How do you grip a protein face where greasy side chains, exposed backbone and charges all sit close together? That is the problem posed by this site on the SynChlorMet cassette protein ScmD. Its strands display aromatic and aliphatic residues, with acidic groups on one side and a helix bearing polar and basic ones on the other. The binder is a 117-residue nanobody, numbered sequentially along its chain rather than by an antibody scheme. All structures and binding effects here are model predictions, and experiments could show something different.

Target sequence: MIKSEDKPVRNEMLVLREEFDDWAILFDPDTGEGFGLNPVSVFVWKHLDGQNTMTEITKKVLAHFDETPENAHDEINEFVENLLKKGYAGYET

Starting nanobody: QVQLQESGGGLVQPGGSLRLSCAASGSLSRFELLGWYRQAPGKQRELVAAILSGGGTHYADSVKGRFTISRDNAKNTVYLQMNSLKPEDTAVYYCTAVLKATHRLYWGQGTQVTVSS

Predicted structure:
């Protein structure tokens, strides 16, 4: 379970392709596994730098995007937890 | 769980045409995105064309007006009609799909397109 004070870091071996205004892909070039990402997920991915807490990332999303769902915090946490499970993100020690 | 099989690649002269096919294992209605990426030697995969579940299409600038993506839901097949081919279109072309339910990304095995005189 990811915590609000955790500072996850993205696995930079993964490939992010931003293709058009509302669509991107993030994938492992060795396995071909990955996800389609919306603009919020891309923004979150770019802030997984080991310097931002989950709380700070959520605040930055809310400040950056004009309209977000009321459950945005839960969706951001779920997205990052899925990345952690896949090894697409981790923590600095 | 999702299998994508490309066909229709080959060697063609500049100015020629090819049609790529991608057969999916099951209904296309499961996907929020169906598309084609390509990868030339020494380059990263790049989007060529996509068709969204709502019917909207997107094309890379380099192929607009020359390539057309389409689908046949009854045959669970996606097509890429490629006209006026140029040497810079030489690449491995990958069929791409994203499931609605999981947002998981799937690739086919790729089909080689070579445009050379």
């Amino acid at each position: 379970m990811i915590k609000s004070e955790d500072k996850p870091v993205r696995n930079e071996m993964l490939v992010l392709r931003e293709e058009f205004d509302d669509w991107a892909i993030l994938f492992d070039p060795d396995t071909g596994e990955g996800f389609g990402l919306n603009p919020v997920s891309v923004f979150v991915w770019k802030h997984l730098d080991g310097q931002n807490t989950m709380t700070e990332i959520t605040k930055k999303v809310l400040a950056h995007f004009d309209e977000t769902p009321e459950n945005a915090h839960d969706e951001i946490n779920e997205f990052v937890e899925n990345l952690l499970k896949k090894g697409y993100a981790g923590y600095e020690t | 769980q999702v299998q994508l099989q490309e066909s229709g690649g080959g060697l063609v002269q500049p100015g020629g045409s090819l049609r790529l096919s991608c057969a999916a294992s099951g209904s296309l209605s499961r996907f929020e995105l169906l598309g084609w990426y390509r990868q030339a030697p020494g380059k990263q995969r790049e989007l060529v064309a996509a068709i969204l579940s709502g019917g909207g299409t997107h094309y890379a600038d380099s192929v607009k007006g020359r390539f057309t993506i389409s689908r046949d839901n009854a045959k669970n097949t996606v097509y890429l009609q490629m006209n006026s081919l140029k040497p810079e279109d030489t690449a491995v072309y990958y069929c791409t799909a994203v499931l609605k339910a999981t947002h998981r990304l799937y690739w086919g095995q790729g089909t080689q397109v070579t445009v050379s005189s």

In the starting model, CDR3 runs along a target strand, with binder H103 and L105 making backbone hydrogen bonds to target G36 and G34. Binder Y37 and L47, in the framework, meet target E19, while CDR1 touches target W23 and CDR2 touches target F20. Each round mutates the best design so far and is compared with it.

Round 1 tries L105T in CDR3, and predicted binding is far weaker. Besides pairing its backbone with target G34, the leucine lies across target I25, F27 and F35. With threonine, the model cannot place the nanobody reliably. A shorter side chain with a hydroxyl probably covers this hydrophobic patch poorly, so the leucine stays.

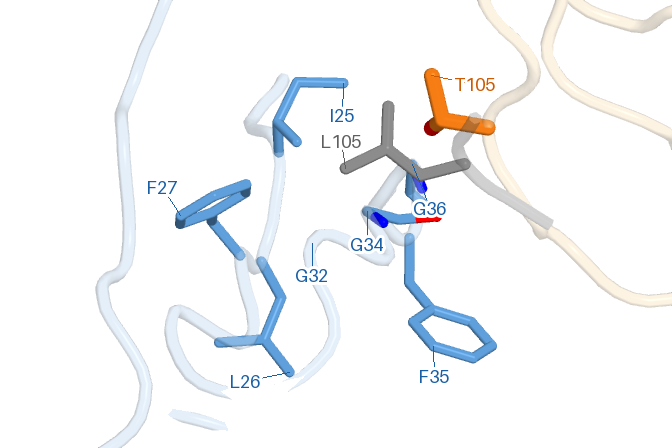
L105T near target I25, F27, G34 and F35, with the old side chain in gray, the new one in orange and target residues in blue. Throughout, dashed lines are the polar contacts of just the one model drawn; the text counts only contacts that most of the models share.

Round 2 makes H103V, also in CDR3, and the variant ranks lower. Valine keeps the histidine's backbone hydrogen bond to target G36, but framework R45 loses its hydrogen bond with target R17. The local contacts do not explain the drop, though valine may suit this spot less because it has no polar group. The mutation is dropped.

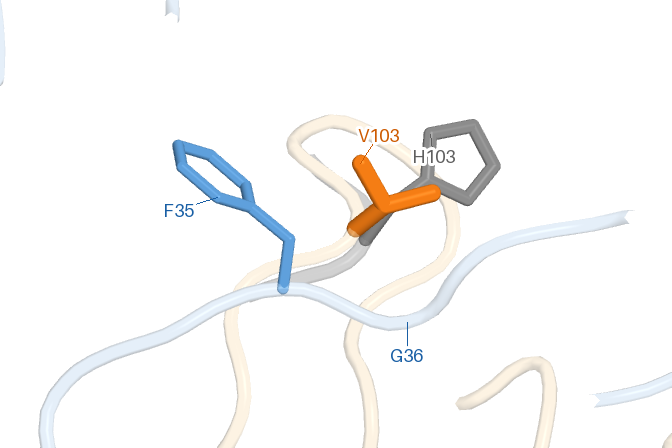
H103V beside target F35 and G36.

In round 3, L105S comes out far behind in the prediction. The leucine's fit against target I25, F27 and F35 gives way to a complex with no dependable arrangement. Serine offers even less nonpolar surface than threonine, which suggests that the backbone bond needs help from the side chain. L105 is retained.

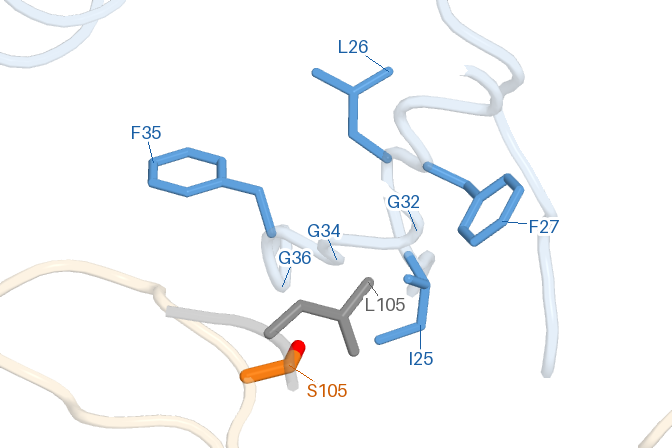
L105S among target I25, F27, G34 and F35.

Round 4 brings R104Y, which is predicted to stabilize the complex. This CDR3 arginine rests on target F35, but it also puts a positive charge near target K86. Tyrosine keeps the F35 contact and lies against K86, plausibly replacing repulsion with packing. Elsewhere, binder L33 and L52 settle onto target F20, and L52 also reaches W23, while binder V98, L105 and W107 give up some packing. R104Y is carried forward.

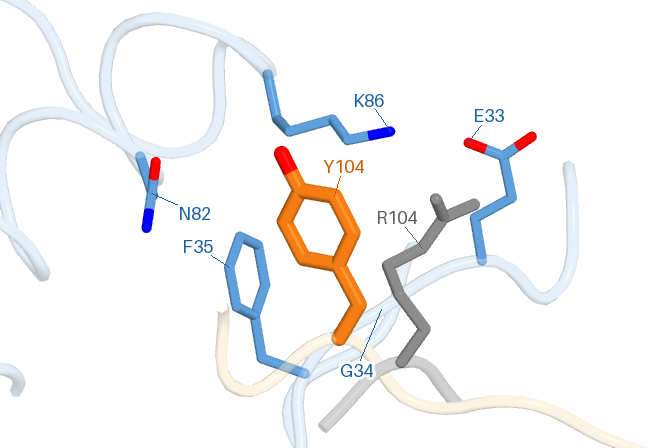
R104Y with target F35, N82 and K86.

With L33R in round 5, predicted binding is stronger. The CDR1 leucine touches target F20 and W23. Arginine is long enough to preserve that packing and also form a salt bridge with target E19, and the neighbouring binder E32 gains a hydrogen bond to target N38. A carbon stem with a positive tip seems well matched to aromatic rings beside an acid. The best design so far now contains L33R+R104Y.

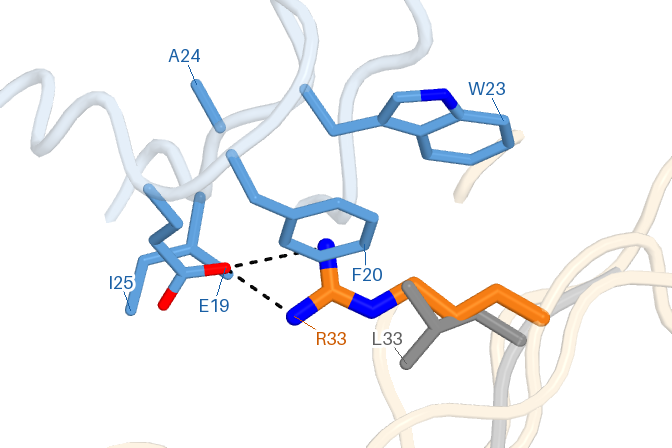
L33R next to target E19, F20 and W23.

Round 6 tests H58Y in CDR2 and leaves the prediction essentially unchanged. Either ring sits against target F20, and the tyrosine hydroxyl finds no partner. Binder Y37 also slips off target I25. The larger ring appears to add nothing useful, and H58 remains.

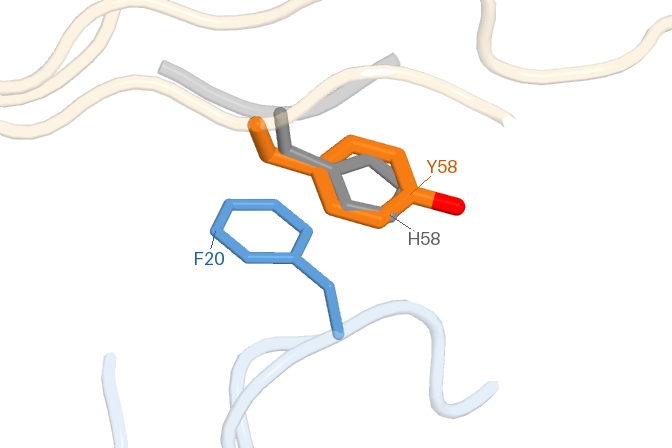
H58Y alongside target F20.

Round 7 combines E32I+V98H+Y104T, and the model finds this variant much less likely to bind. Beforehand, binder E32 in CDR1 touches target W23 and hydrogen bonds to N38, V98 in CDR3 sits over target G36, and Y104 covers target F35 and K86. Afterwards there is no trustworthy complex to inspect. Losing a hydrogen bond, crowding the strand and shrinking an aromatic residue could each matter, but their effects cannot be separated. All three mutations are discarded.

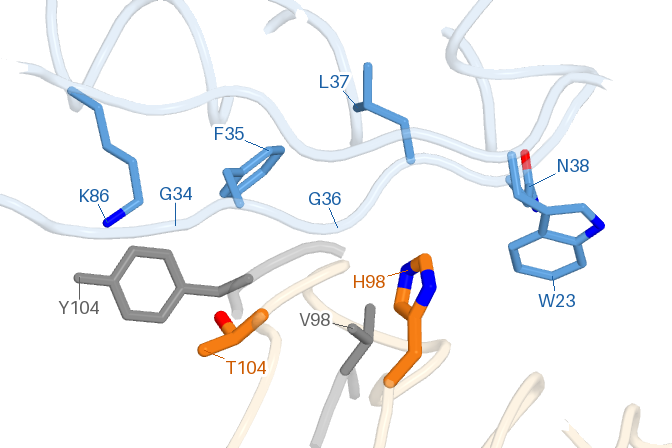
V98H and Y104T from this variant, with target W23, F35, G36 and K86.

L105R, in round 8, ranks far lower. In the current design the leucine packs against target I25 and F35, whereas the arginine variant has no well-defined docking position. Arginine has length to spare, so size alone is apparently not enough. Burying its charge on this patch is probably costly, and leucine is kept.

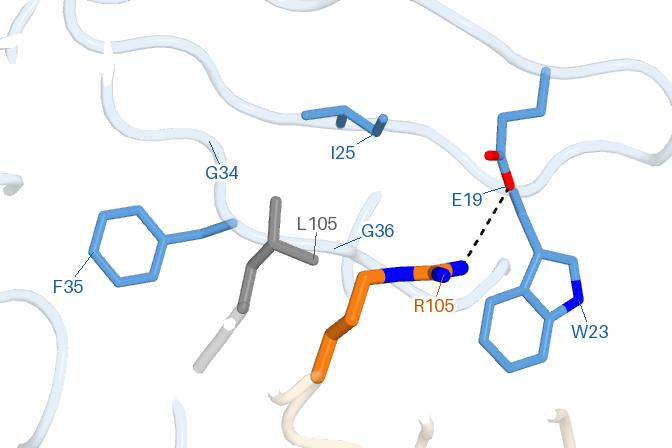
L105R near target E19, I25, G34 and F35.

Round 9 introduces H103N, which comes out ahead in the prediction. By now the histidine touches target F79 as well as bonding to the G36 backbone. Asparagine keeps both interactions, adds packing on target F35 and hydrogen bonds to N82 on the target helix. Binder A101 and T102 also gain backbone hydrogen bonds to N82, although Y37 loses touch with target I25. The compact amide seems to let the loop engage strand and helix together, and H103N joins the best design so far.

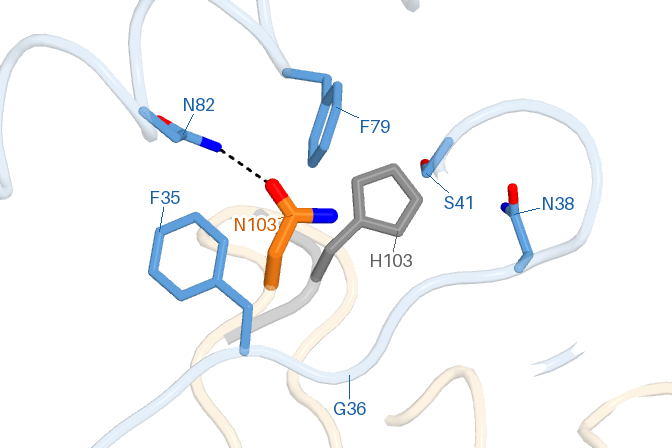
H103N with target F35, G36, F79 and N82.

For round 10 the mutation is R30G in CDR1, and the ranking stays about level. Neither residue makes lasting contact with the target. Farther away, binder K100 gains a salt bridge to target E75 and T102 loses its bond to target N82. A new salt bridge in a model evidently does not guarantee a better design, and R30 stays for now.

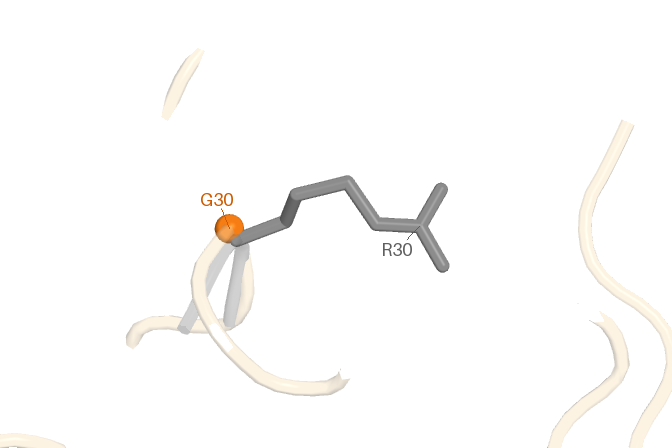
R30G, with no target residue close enough to be drawn.

In round 11, N103L is predicted to destabilize the complex. Leucine maintains the backbone bond to target G36 and the contact with F79, but it loses F35 and cannot hydrogen bond to N82. The bonds from binder A101 and T102 to N82 disappear too. The two side chains are similar in size and shape, which points to the amide as the useful feature. Asparagine is retained.

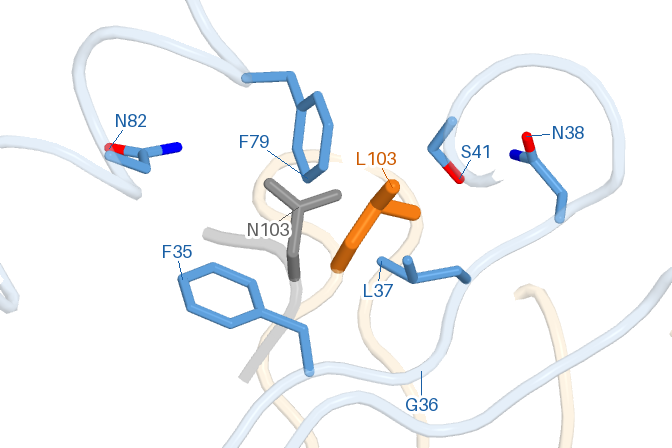
N103L beside target F35, G36, F79 and N82.

Round 12 substitutes N103I, and predicted binding is much weaker. Isoleucine keeps the packing on target F35 and F79 and the bond to G36, yet the links from binder residues 101 to 103 to target N82 all vanish. Framework Y37 and W107 regain contacts with target I25 and G32 without making up for it. Branching next to the backbone might explain why isoleucine fares worse than leucine, but the contacts do not settle that. N103 stays.

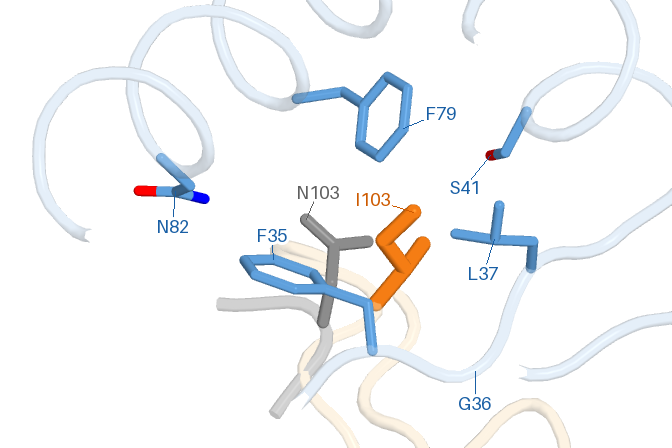
N103I against target F35, G36, F79 and N82.

Round 13 is L105G, which the model rates far less likely to bind. Glycine could in principle still pair with target G34, but it leaves nothing to cover I25 and F35, and no convincing complex emerges. Lost packing and a floppier loop are both plausible causes. The mutation is rejected.

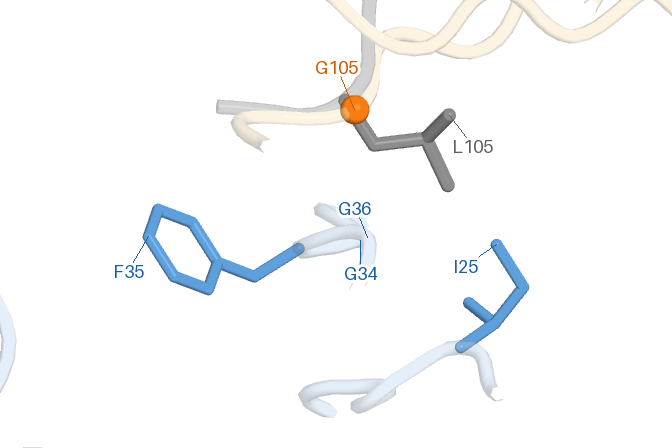
L105G with target I25, G34, F35 and G36.

Round 14 applies E32Y+A101Y+L105I, and the variant ranks far lower. The original residues tie the binder to target W23 and N38 through E32, to N82 through the A101 backbone, and to I25, G34 and F35 through L105. The variant cannot be positioned with confidence. Because two bulky tyrosines arrive with the isoleucine, this does not show whether isoleucine alone is tolerated at 105. None of the mutations is kept.

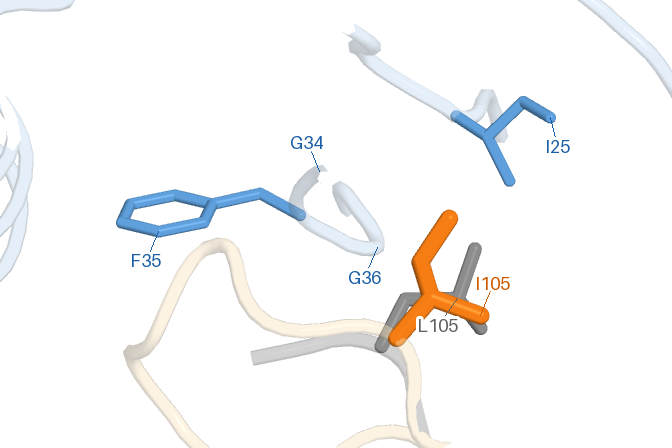
L105I from this variant, laid onto the earlier design's pose, near target I25, G34 and F35.

In round 15, R33L+G56S+N103L falls well behind in the prediction. Binder L33 keeps target W23 but loses F20 and the E19 salt bridge, and L103 holds on only through its backbone bond to target G36. Serine at CDR2 position 56 merely grazes target D22, where glycine has no steady contact. Binder E32 and A101 lose their hydrogen bonds to target N38 and N82, while Y37, V98 and Y104 pick up packing. N103L is already unfavorable alone, and undoing L33R probably adds to the damage, though the shares are unknown. The best design so far stands.

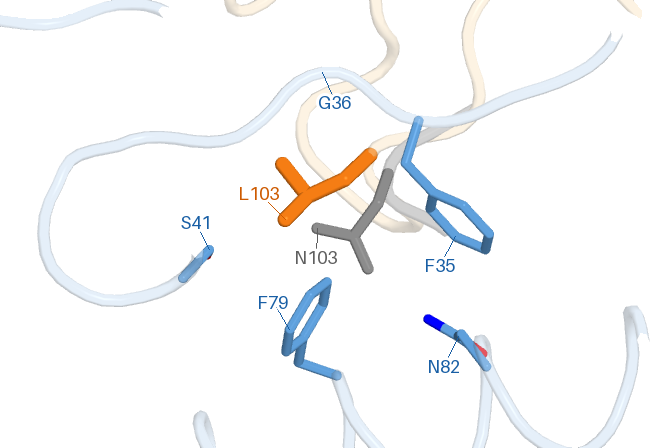
N103L from this variant, with target F35, G36, F79 and N82.

With Y104V in round 16, predicted binding is about the same. Valine still meets target F35 but no longer reaches K86. This sharpens the reading of round 4: the benefit there may come mainly from removing a positive charge near K86, with the aromatic ring being optional. Without a gain from valine, tyrosine stays.

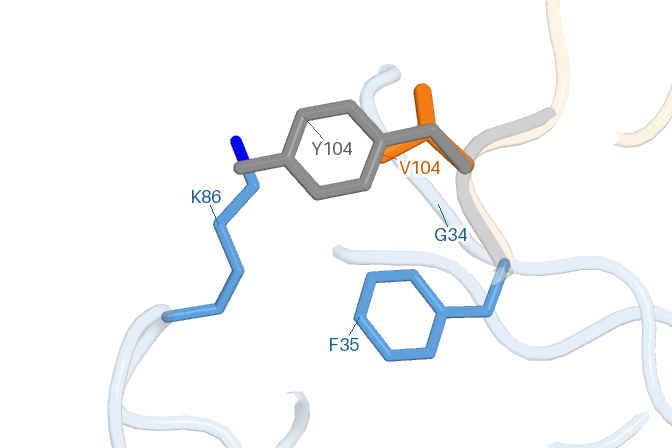
Y104V near target G34, F35 and K86.

Round 17 makes R30G+L34N+L52N, a set predicted to stabilize the complex. CDR1 positions 30 and 34 have no steady target contact before or after. In CDR2, N52 keeps the leucine's contact with target W23 but releases F20. Binder R33 also leaves F20 and switches its salt bridge from target E19 to D21, while binder H58 comes to rest on D21 and Y37 returns to target I25. The gain may reflect this resettling around the target's acidic loop. R30G alone is neutral in round 10, which hints at the asparagines, but neither is tested separately. All three are carried forward.

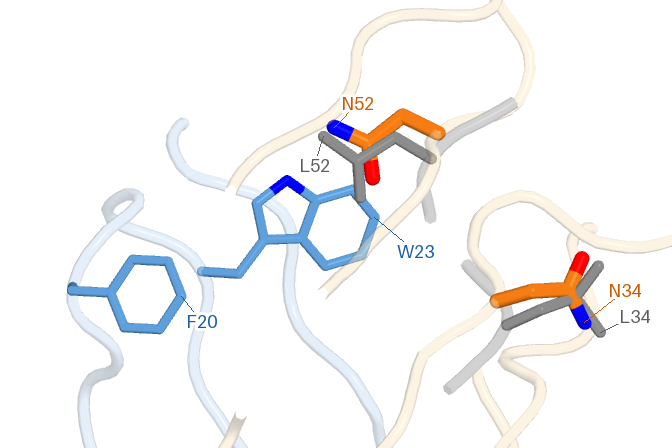
L34N and L52N from this variant, with target F20 and W23.

That makes the best design overall R30G+L33R+L34N+L52N+H103N+R104Y. It ranks far higher than the starting nanobody, and its interface is modelled with confidence.

Final nanobody: QVQLQESGGGLVQPGGSLRLSCAASGSLSGFERNGWYRQAPGKQRELVAAINSGGGTHYADSVKGRFTISRDNAKNTVYLQMNSLKPEDTAVYYCTAVLKATNYLYWGQGTQVTVSS

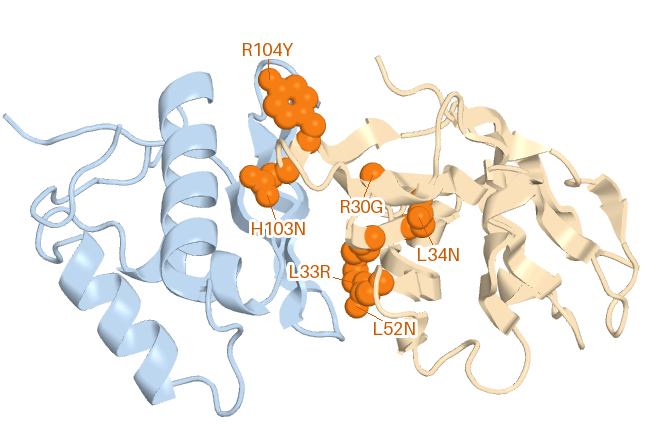
The whole final complex, with the target in pale blue, the binder in pale orange and side chains that differ from the start as orange spheres.

For this target, the predictions favor a CDR3 that pairs its backbone with target G34 and G36 and places a leucine at 105 over target I25 and F35. At binder 103 they favor asparagine, which fits against target F35 and F79 while hydrogen bonding to N82. Binder 104 does best with an uncharged side chain on target F35, and tyrosine and valine serve about equally. At binder 33, arginine can lie against target W23 and reach an acid, either E19 or D21. Framework Y37, R45 and L47 support the interface around target R17, E19 and F20, although they are never mutated here.

The choices the predictions disfavor are a small, polar or charged residue at 105, an aliphatic residue at 103, and a positive charge at 104 beside target K86.